# Mutations in a nanobody designed against a LAGLIDADG domain-containing protein

The target was a homing endonuclease LAGLIDADG domain-containing protein from Candidatus Pacearchaeota, or possibly one domain of it.

Target sequence: MKLKPSAKMKRRYLLIRGGKKDIENAILDYIGILGWANSSPYFVGQKGKEWILAVNRKELDRVKASFAVYPEKIEVIKVSGTLRGIK

Starting nanobody (numbered sequentially, not by an antibody scheme): QVQLVESGGALVQPGGSLRLSCAASGFTDSTRVMRWYRQAPGKEREWVAGISLRSGKTSYEDSVKGRFTISRDDARNTVYLQMNSLKPEDTAVYYCAKIDAISPARVEFYWGQGTQVTVSS

Computed backbone of the complex, before any changes:
């Protein structure tokens, strides 16, 4: 089976104020291990006290919902289609 | 039609205590978390505390940790905020919020009308 490369490589970048553990737990608690795999979250780096998280574009809304329903405060500051747009 | 009604706000002296209540007209299987927010005059509304209705896990803003306790009564669809060692900077309108996950990708926020807490000598 052959997968088209462009369909699985599109990302969105989130600038997030919150603990790294809280961010990970929020995603796992809300959408589970399958949701984690589908969203493919990856910590690109840190900007001050904020994390830059890359996720699969198709799963952006589920990841944001994960943060919205987590009891600890996780604040999405900015979302961009490019890493440059986050900086 | 969802309604949230806060109560228990009052005028109290510094060091005093209050217990706020947030009664919801209905919880559904979609309801995931309840939170308290507050808004002081001229400031933006800020998060204070939250509780997961699935796990019971609680969380608090740093300035209220050790002084405030969020809790729930599932039988009455009610959450509480026990506020101890109150300070003048706690003066605000306190709002409760109900956060429902309508679908895996969509959440909805429902807000109450607020209850005034005033801490002054």
């Amino acid at each position: 089976m052959k997968l088209k490369p462009s369909a699985k490589m599109k990302r969105r970048y989130l600038l997030i104020r919150g603990g790294k553990k809280d961010i990970e737990n929020a995603i796992l608690d809300y959408i589970g291990i399958l949701g984690w795999a589908n969203s493919s979250p990856y910590f690109v780096g840190q900007k001050g006290k904020e994390w830059i998280l890359a996720v699969n574009r198709k799963e952006l809304d589920r990841v944001k919902a994960s943060f919205a329903v987590y009891p600890e405060k996780i604040e999405v500051i900015k979302v961009s289609g490019t890493l440059r747009g986050i900086k | 039609q969802v309604q949230l009604v806060e109560s228990g706000g009052a005028l109290v002296q510094p060091g005093g205590s209050l217990r706020l209540s947030c009664a919801a007209s209905g919880f559904t299987d979609s309801t995931r978390v309840m939170r308290w927010y507050r808004q002081a005059p001229g400031k933006e509304r800020e998060w204070v505390a939250g509780i997961s209705l699935r796990s019971g896990k609680t969380s608090y803003e740093d300035s209220v940790k050790g002084r405030f306790t969020i809790s729930r009564d599932d039988a009455r669809n009610t959450v509480y905020l026990q506020m101890n060692s109150l300070k003048p900077e706690d003066t605000a309108v306190y709002y409760c919020a109900k956060i429902d996950a309508i679908s895996p990708a969509r959440v909805e926020f429902y807000w109450g009308q607020g209850t005034q807490v005033t801490v002054s000598s």

All structures and outcomes reported here were predicted by a structural model and have not been verified by experiment.

## 1. R32Y

R32Y in CDR1 left predicted affinity essentially unchanged. Tyrosine lay against target Tyr30 and Val69 just as arginine had, suggesting that a ring could replace arginine's long stem without adding much. The starting design remained the current lead.

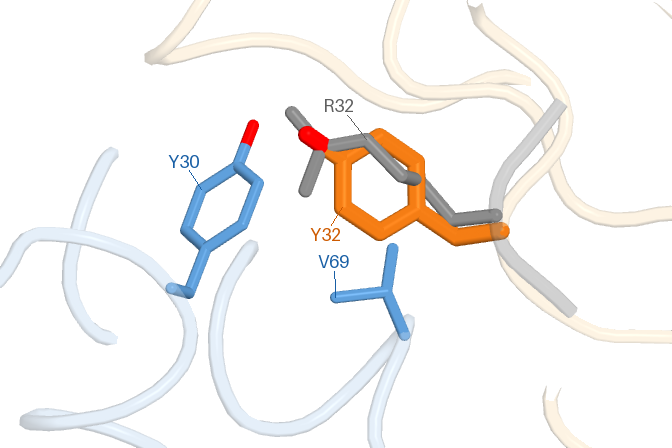
R32Y beside target Tyr30 and Val69, with the old side chain in gray, the new one in orange and target residues in blue. These views use one predicted model apiece and draw its polar contacts as dashes; the text goes by what most predictions agree on, which may be fewer bonds.

## 2. S59E, P104R, F109I

Combining S59E in CDR2 with P104R and F109I in CDR3 caused a large predicted loss. In the current lead, Ser59 hydrogen-bonded to the backbone of target Pro71 and Glu72, the Pro104 backbone bonded to target Tyr30, and Phe109 touched target Ala68. The variant could not be placed reliably. Repulsion between the new glutamate and target Glu72 was one possible cause.

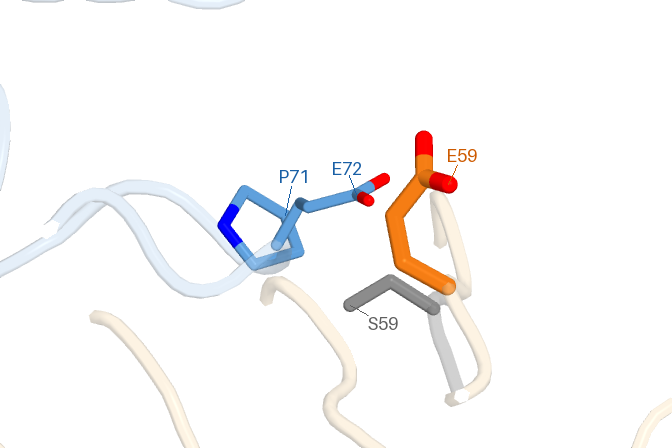
S59E beside target Pro71 and Glu72.

## 3. S55N, S59L, A105K

With S55N and S59L in CDR2 and A105K in CDR3, the design ranked higher and became the current lead. Leu59 traded serine's hydrogen bonds for nonpolar packing against target Tyr70 and Pro71. Lys105 kept alanine's contact with target Asp61 while bringing a complementary charge, and Asn55 made no stable contact.

Binder Arg35 and framework Trp47 gained hydrogen bonds to the backbone of target Pro71, while binder Ser103 and Pro104 lost their backbone bonds to target Tyr30. A closer fit around target Pro71 may have outweighed that loss, although no mutation could be credited individually.

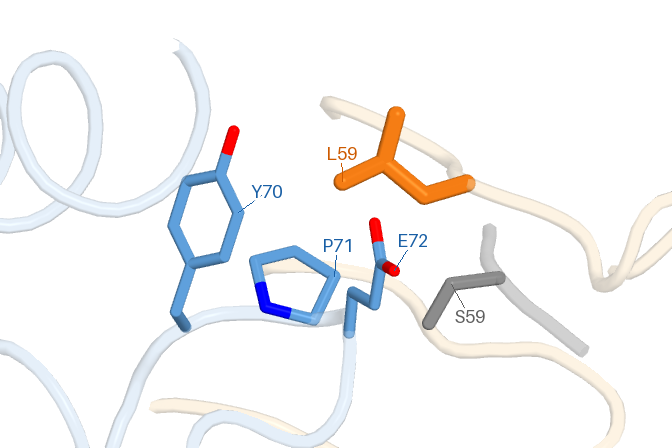
S59L beside target Tyr70, Pro71 and Glu72.

## 4. R32W, R35D, S52Y

R32W and R35D in CDR1, together with S52Y in CDR2, sharply decreased predicted affinity. No dependable binding mode emerged. Arg32 had rested on target Val69 and Ser52 had grazed target Pro71, while Arg35 had hydrogen-bonded to the backbone of target Ala68, Tyr70 and Pro71. Aspartate cannot donate such bonds, though the two new aromatic rings may also have crowded the interface.

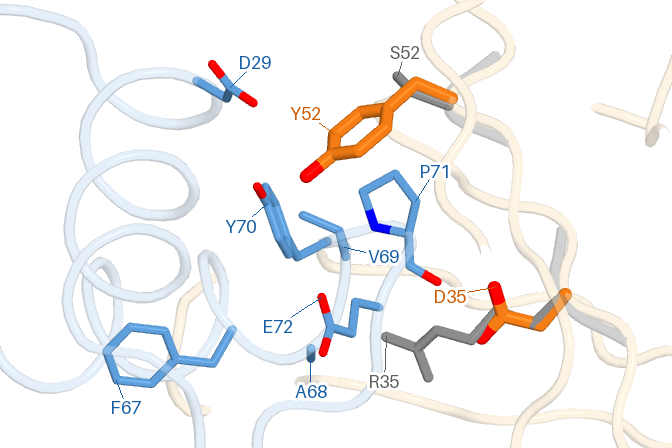
R35D and S52Y laid onto the current lead's pose, near target Asp29 and Phe67 through Glu72.

## 5. A101D, P104S

The predicted effect of A101D and P104S in CDR3 was strongly negative. Asp101 packed against target Tyr30 and hydrogen-bonded to it, where alanine had made only light contact. Ser104 kept proline's contact with target Arg62 but not Asp61, and binder Val33 lost target Pro71. The cost of partly burying a charge, or of loosening the loop, may have exceeded the value of the new bond.

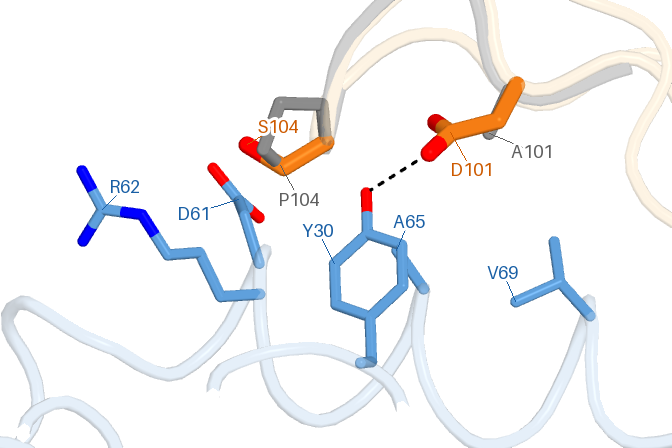
P104S and A101D near target Tyr30, Asp61, Arg62 and Val69.

## 6. L59S, P104S, K105G

The design carrying L59S in CDR2 with P104S and K105G in CDR3 ranked far lower. It had no reliable placement, having lost the leucine that covered target Tyr70 and Pro71, the proline against target Asp61 and Arg62, and the lysine beside that aspartate. Reduced packing and a more flexible CDR3 were both plausible causes.

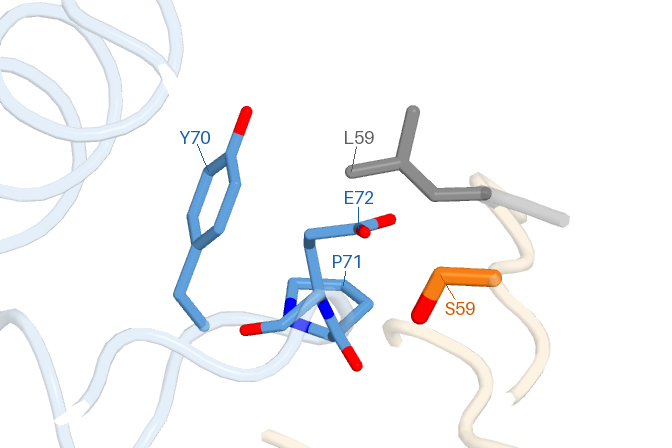
L59S beside target Tyr70, Pro71 and Glu72.

## 7. T58I, S103T

T58I in CDR2 and S103T in CDR3 produced a predicted gain, and both were carried forward. Neither position touched the target consistently before or after, so the contacts did not explain the result.

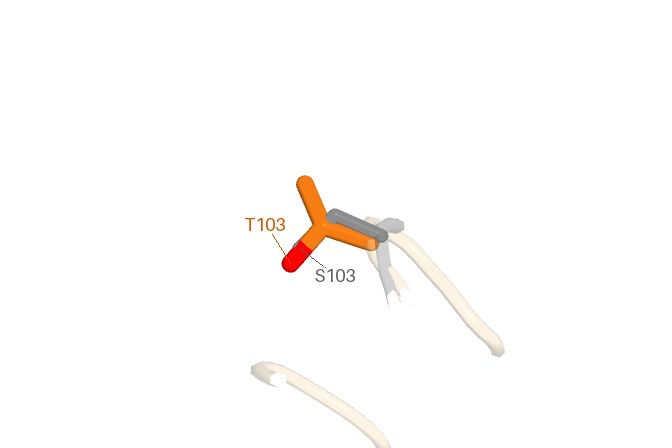
S103T, with no target residue close enough to be drawn.

## 8. R106Y

R106Y in CDR3 decreased predicted affinity and was not kept. Neither arginine nor tyrosine held a stable contact with the target, leaving the loss unexplained by the interface.

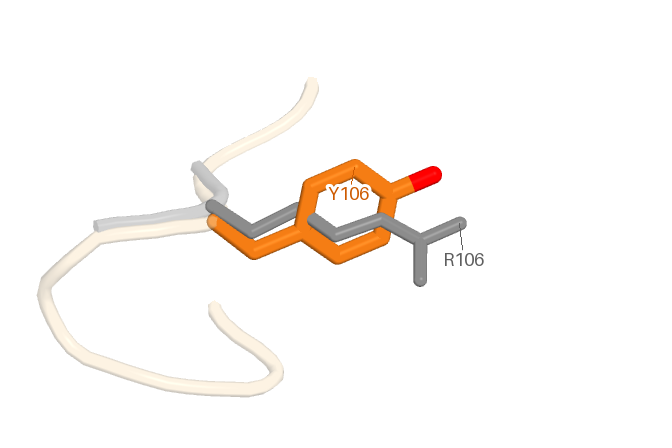
R106Y, with no target residue within drawing range.

## 9. R35D

On its own, R35D in CDR1 gave a large predicted loss. Arginine had lain against target Pro71 and donated hydrogen bonds to the backbone of target Ala68, Tyr70 and Pro71; with aspartate, the complex could not be modelled with confidence. A short, negative side chain probably could neither reach nor complement those carbonyl oxygens. This mutation might alone have accounted for the outcome of design 4.

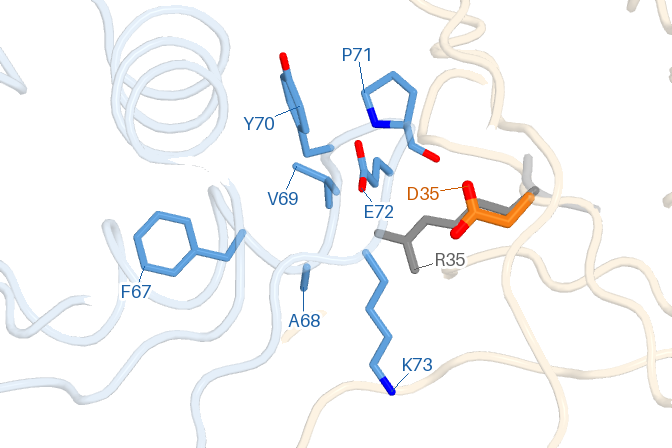
R35D laid onto the current lead's pose, facing target Phe67 through Lys73.

## 10. R35H, I51Y, K57I

R35H in CDR1, combined with I51Y and K57I in CDR2, had a strongly negative predicted effect. The binding geometry became uncertain. Histidine was probably too short to reproduce arginine's bonds to the target backbone, Ile57 could not keep lysine's salt bridge to target Asp29, and Tyr51 added bulk where isoleucine had only brushed target Pro71. These contributions could not be separated.

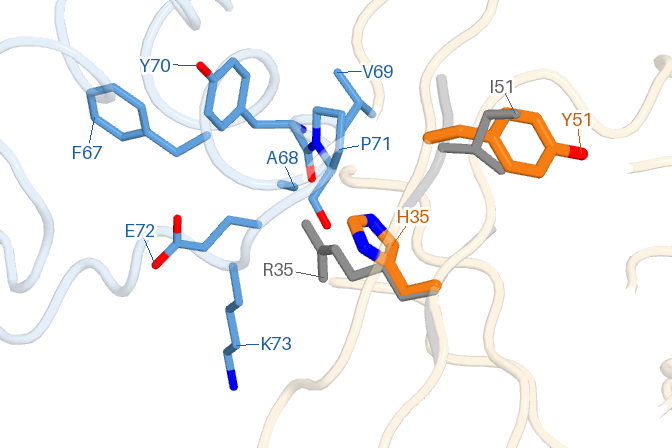
R35H and I51Y laid onto the current lead's pose, near target Phe67 through Lys73.

## 11. S52N

S52N in CDR2 increased predicted affinity and entered the current lead. Serine had scarcely reached target Pro71, whereas asparagine packed against it, and binder Val33 exchanged its contact with target Pro71 for one with Tyr70. The slightly longer side chain appeared to fill a small gap.

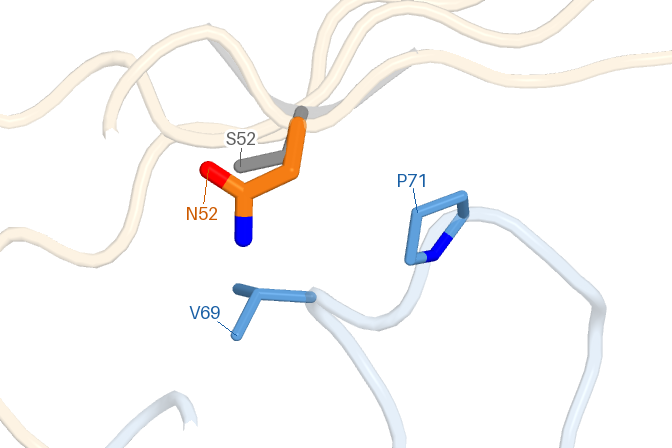
S52N beside target Val69 and Pro71.

## 12. R32L, I51V, N55S

With R32L in CDR1 and I51V and N55S in CDR2, the design ranked far lower. Leu32 retained the contacts with target Tyr30 and Val69, Val51 still skimmed target Pro71, and Ser55 lost only a marginal contact with target Asp29. These small differences did not account for the size of the drop.

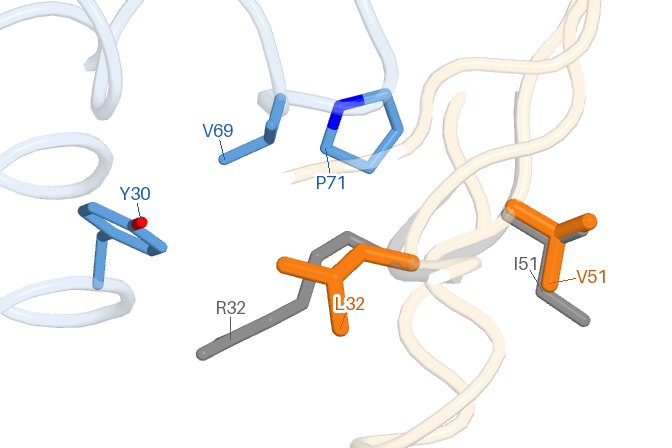
R32L and I51V near target Tyr30, Val69 and Pro71.

## 13. V33L, I99F, V107L

V33L in CDR1 with I99F and V107L in CDR3 greatly decreased predicted affinity. Val33 had packed against target Val69 and Tyr70, Ile99 against target Val69, and Val107 against target Ala65. All three replacements were larger, and no convincing complex resulted, suggesting that this hydrophobic patch had little spare room.

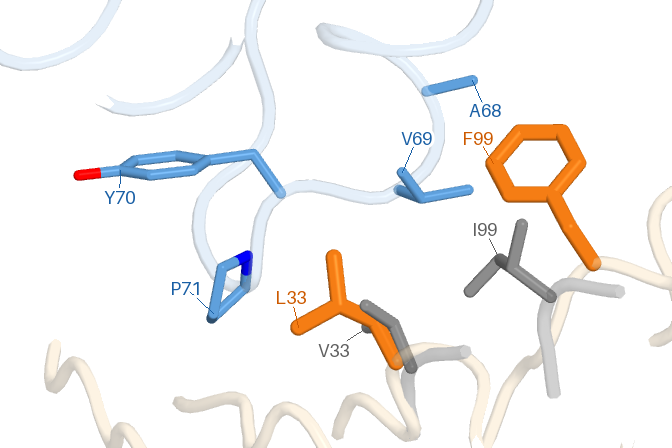
V33L and I99F laid onto the current lead's pose, near target Ala68 through Pro71.

## 14. P104Q

The predicted effect of P104Q in CDR3 was negative. Glutamine gave up proline's contact with target Asp61 but touched target Tyr30, Ile31 and Arg62, hydrogen-bonding to Arg62 and, through its backbone, to Tyr30. Binder Arg35, Trp47 and Thr103 also gained contacts. The richer network did not explain the loss; proline's restraint of the loop may have mattered more.

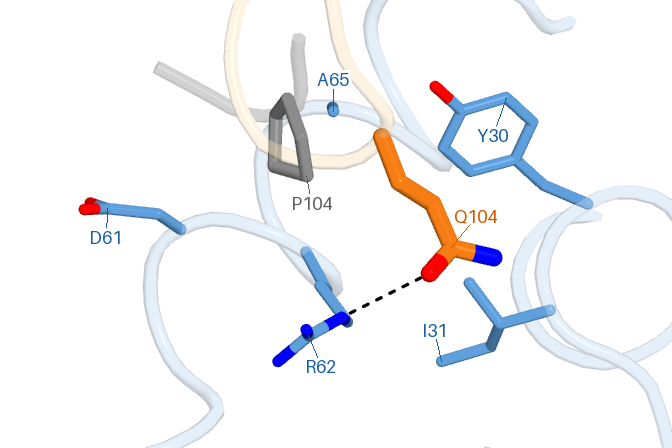
P104Q near target Tyr30, Ile31, Asp61 and Arg62.

## 15. I99Y

I99Y in CDR3 led to a large predicted loss. Isoleucine had sat against target Val69, and the tyrosine variant had no well-defined position on the target. As with phenylalanine in design 13, an aromatic ring was probably too bulky here.

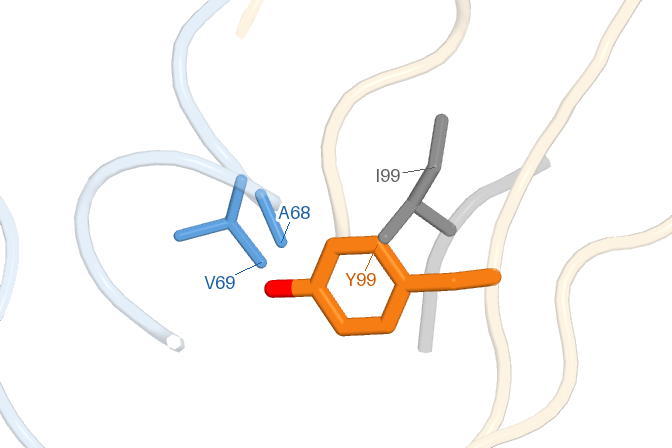
I99Y laid onto the current lead's pose, beside target Ala68 and Val69.

## 16. F109T

The design with F109T in CDR3 ranked higher and became the current lead. Threonine did not maintain phenylalanine's contact with target Ala68. Meanwhile, binder Arg35 gained a contact with target Lys73, and binder Val33 lost target Tyr70. Removing the ring may have let the nanobody settle more favorably, although the contacts gave no clear explanation.

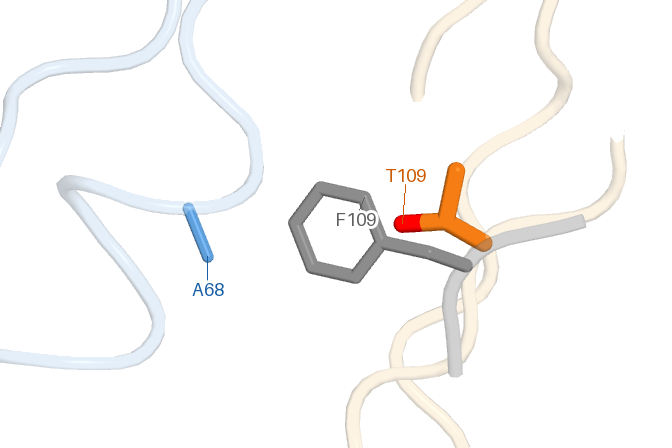
F109T beside target Ala68.

## 17. G50E, L59D, V107I

G50E and L59D in CDR2, with V107I in CDR3, decreased predicted affinity steeply. No trustworthy arrangement was found. Gly50 had lain just within reach of target Pro71, and Leu59 had covered target Tyr70 and Pro71, so both new acids would have faced a largely nonpolar surface near target Glu72. Ile107 may also have crowded target Ala65 and Ala68, where valine had fitted.

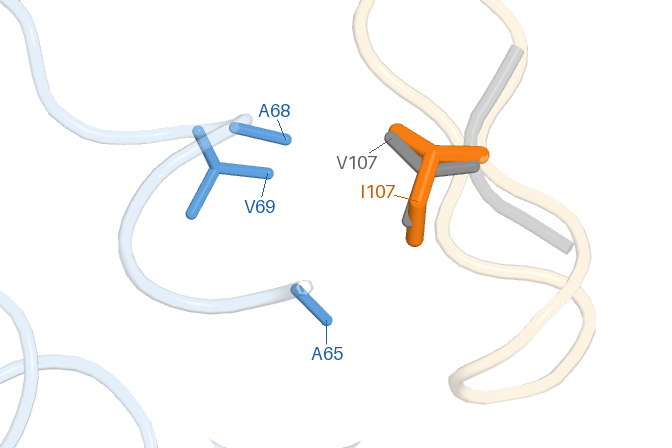
V107I beside target Ala65, Ala68 and Val69.

## 18. G50N

G50N in CDR2 had a strongly negative predicted effect. Glycine had made only glancing contact with target Pro71, yet the asparagine variant could not be positioned reliably. Together with design 17, this suggested that the absence of a side chain left room for the target loop.

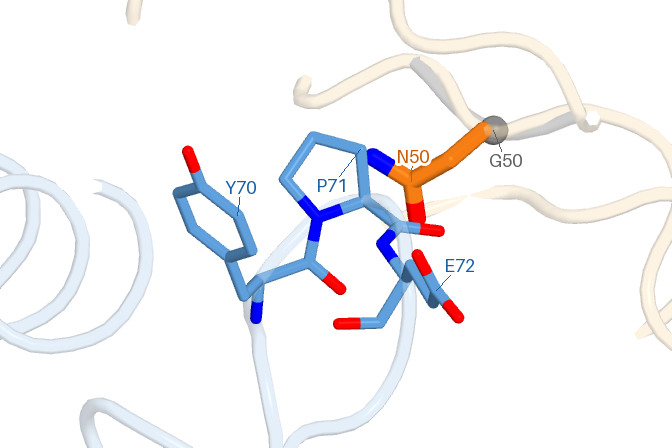
G50N laid onto the current lead's pose, near target Tyr70, Pro71 and Glu72.

## The best design and what the predictions favor

Design 16 was the best overall and ranked far higher than the start, with a confidently predicted interface. It carried S52N, S55N, T58I, S59L, S103T, A105K and F109T.

Final sequence: QVQLVESGGALVQPGGSLRLSCAASGFTDSTRVMRWYRQAPGKEREWVAGINLRNGKILYEDSVKGRFTISRDDARNTVYLQMNSLKPEDTAVYYCAKIDAITPKRVETYWGQGTQVTVSS

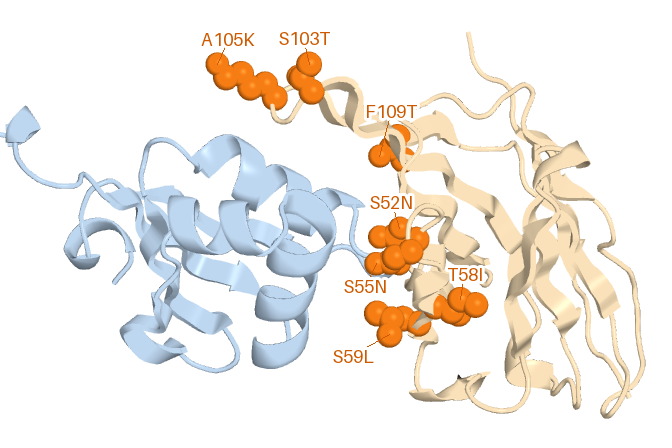
The final complex, with the target in pale blue, the binder in pale orange and side chains that differ from the start as orange spheres.

The predictions favor a binder that encloses the target loop around Pro71. Binder Arg35 supplies a long hydrogen-bond donor for the target backbone, supported by Trp47, and Gly50 appears to leave the necessary space. Asparagine is preferred to serine at binder position 52, while nonpolar Leu59 belonged to a favorable combination.

Compact hydrophobic side chains at binder positions 33, 99 and 107 suit target Ala65, Ala68 and Val69, and threonine is preferred to phenylalanine at binder position 109. Binder Arg32, for which tyrosine was tolerated, covers target Tyr30 together with Ala101. Binder Pro104 rests on target Asp61 and Arg62, and binder Lys57 and Lys105 form salt bridges with target Asp29 and Asp61, respectively.

The predictions disfavor shortening binder Arg35, adding bulk at position 50, placing an aromatic ring at 99 or 106, and replacing Pro104. New acidic side chains appeared only in designs that ranked far lower, though mostly alongside other mutations. Extra hydrogen bonds alone did not ensure a predicted gain.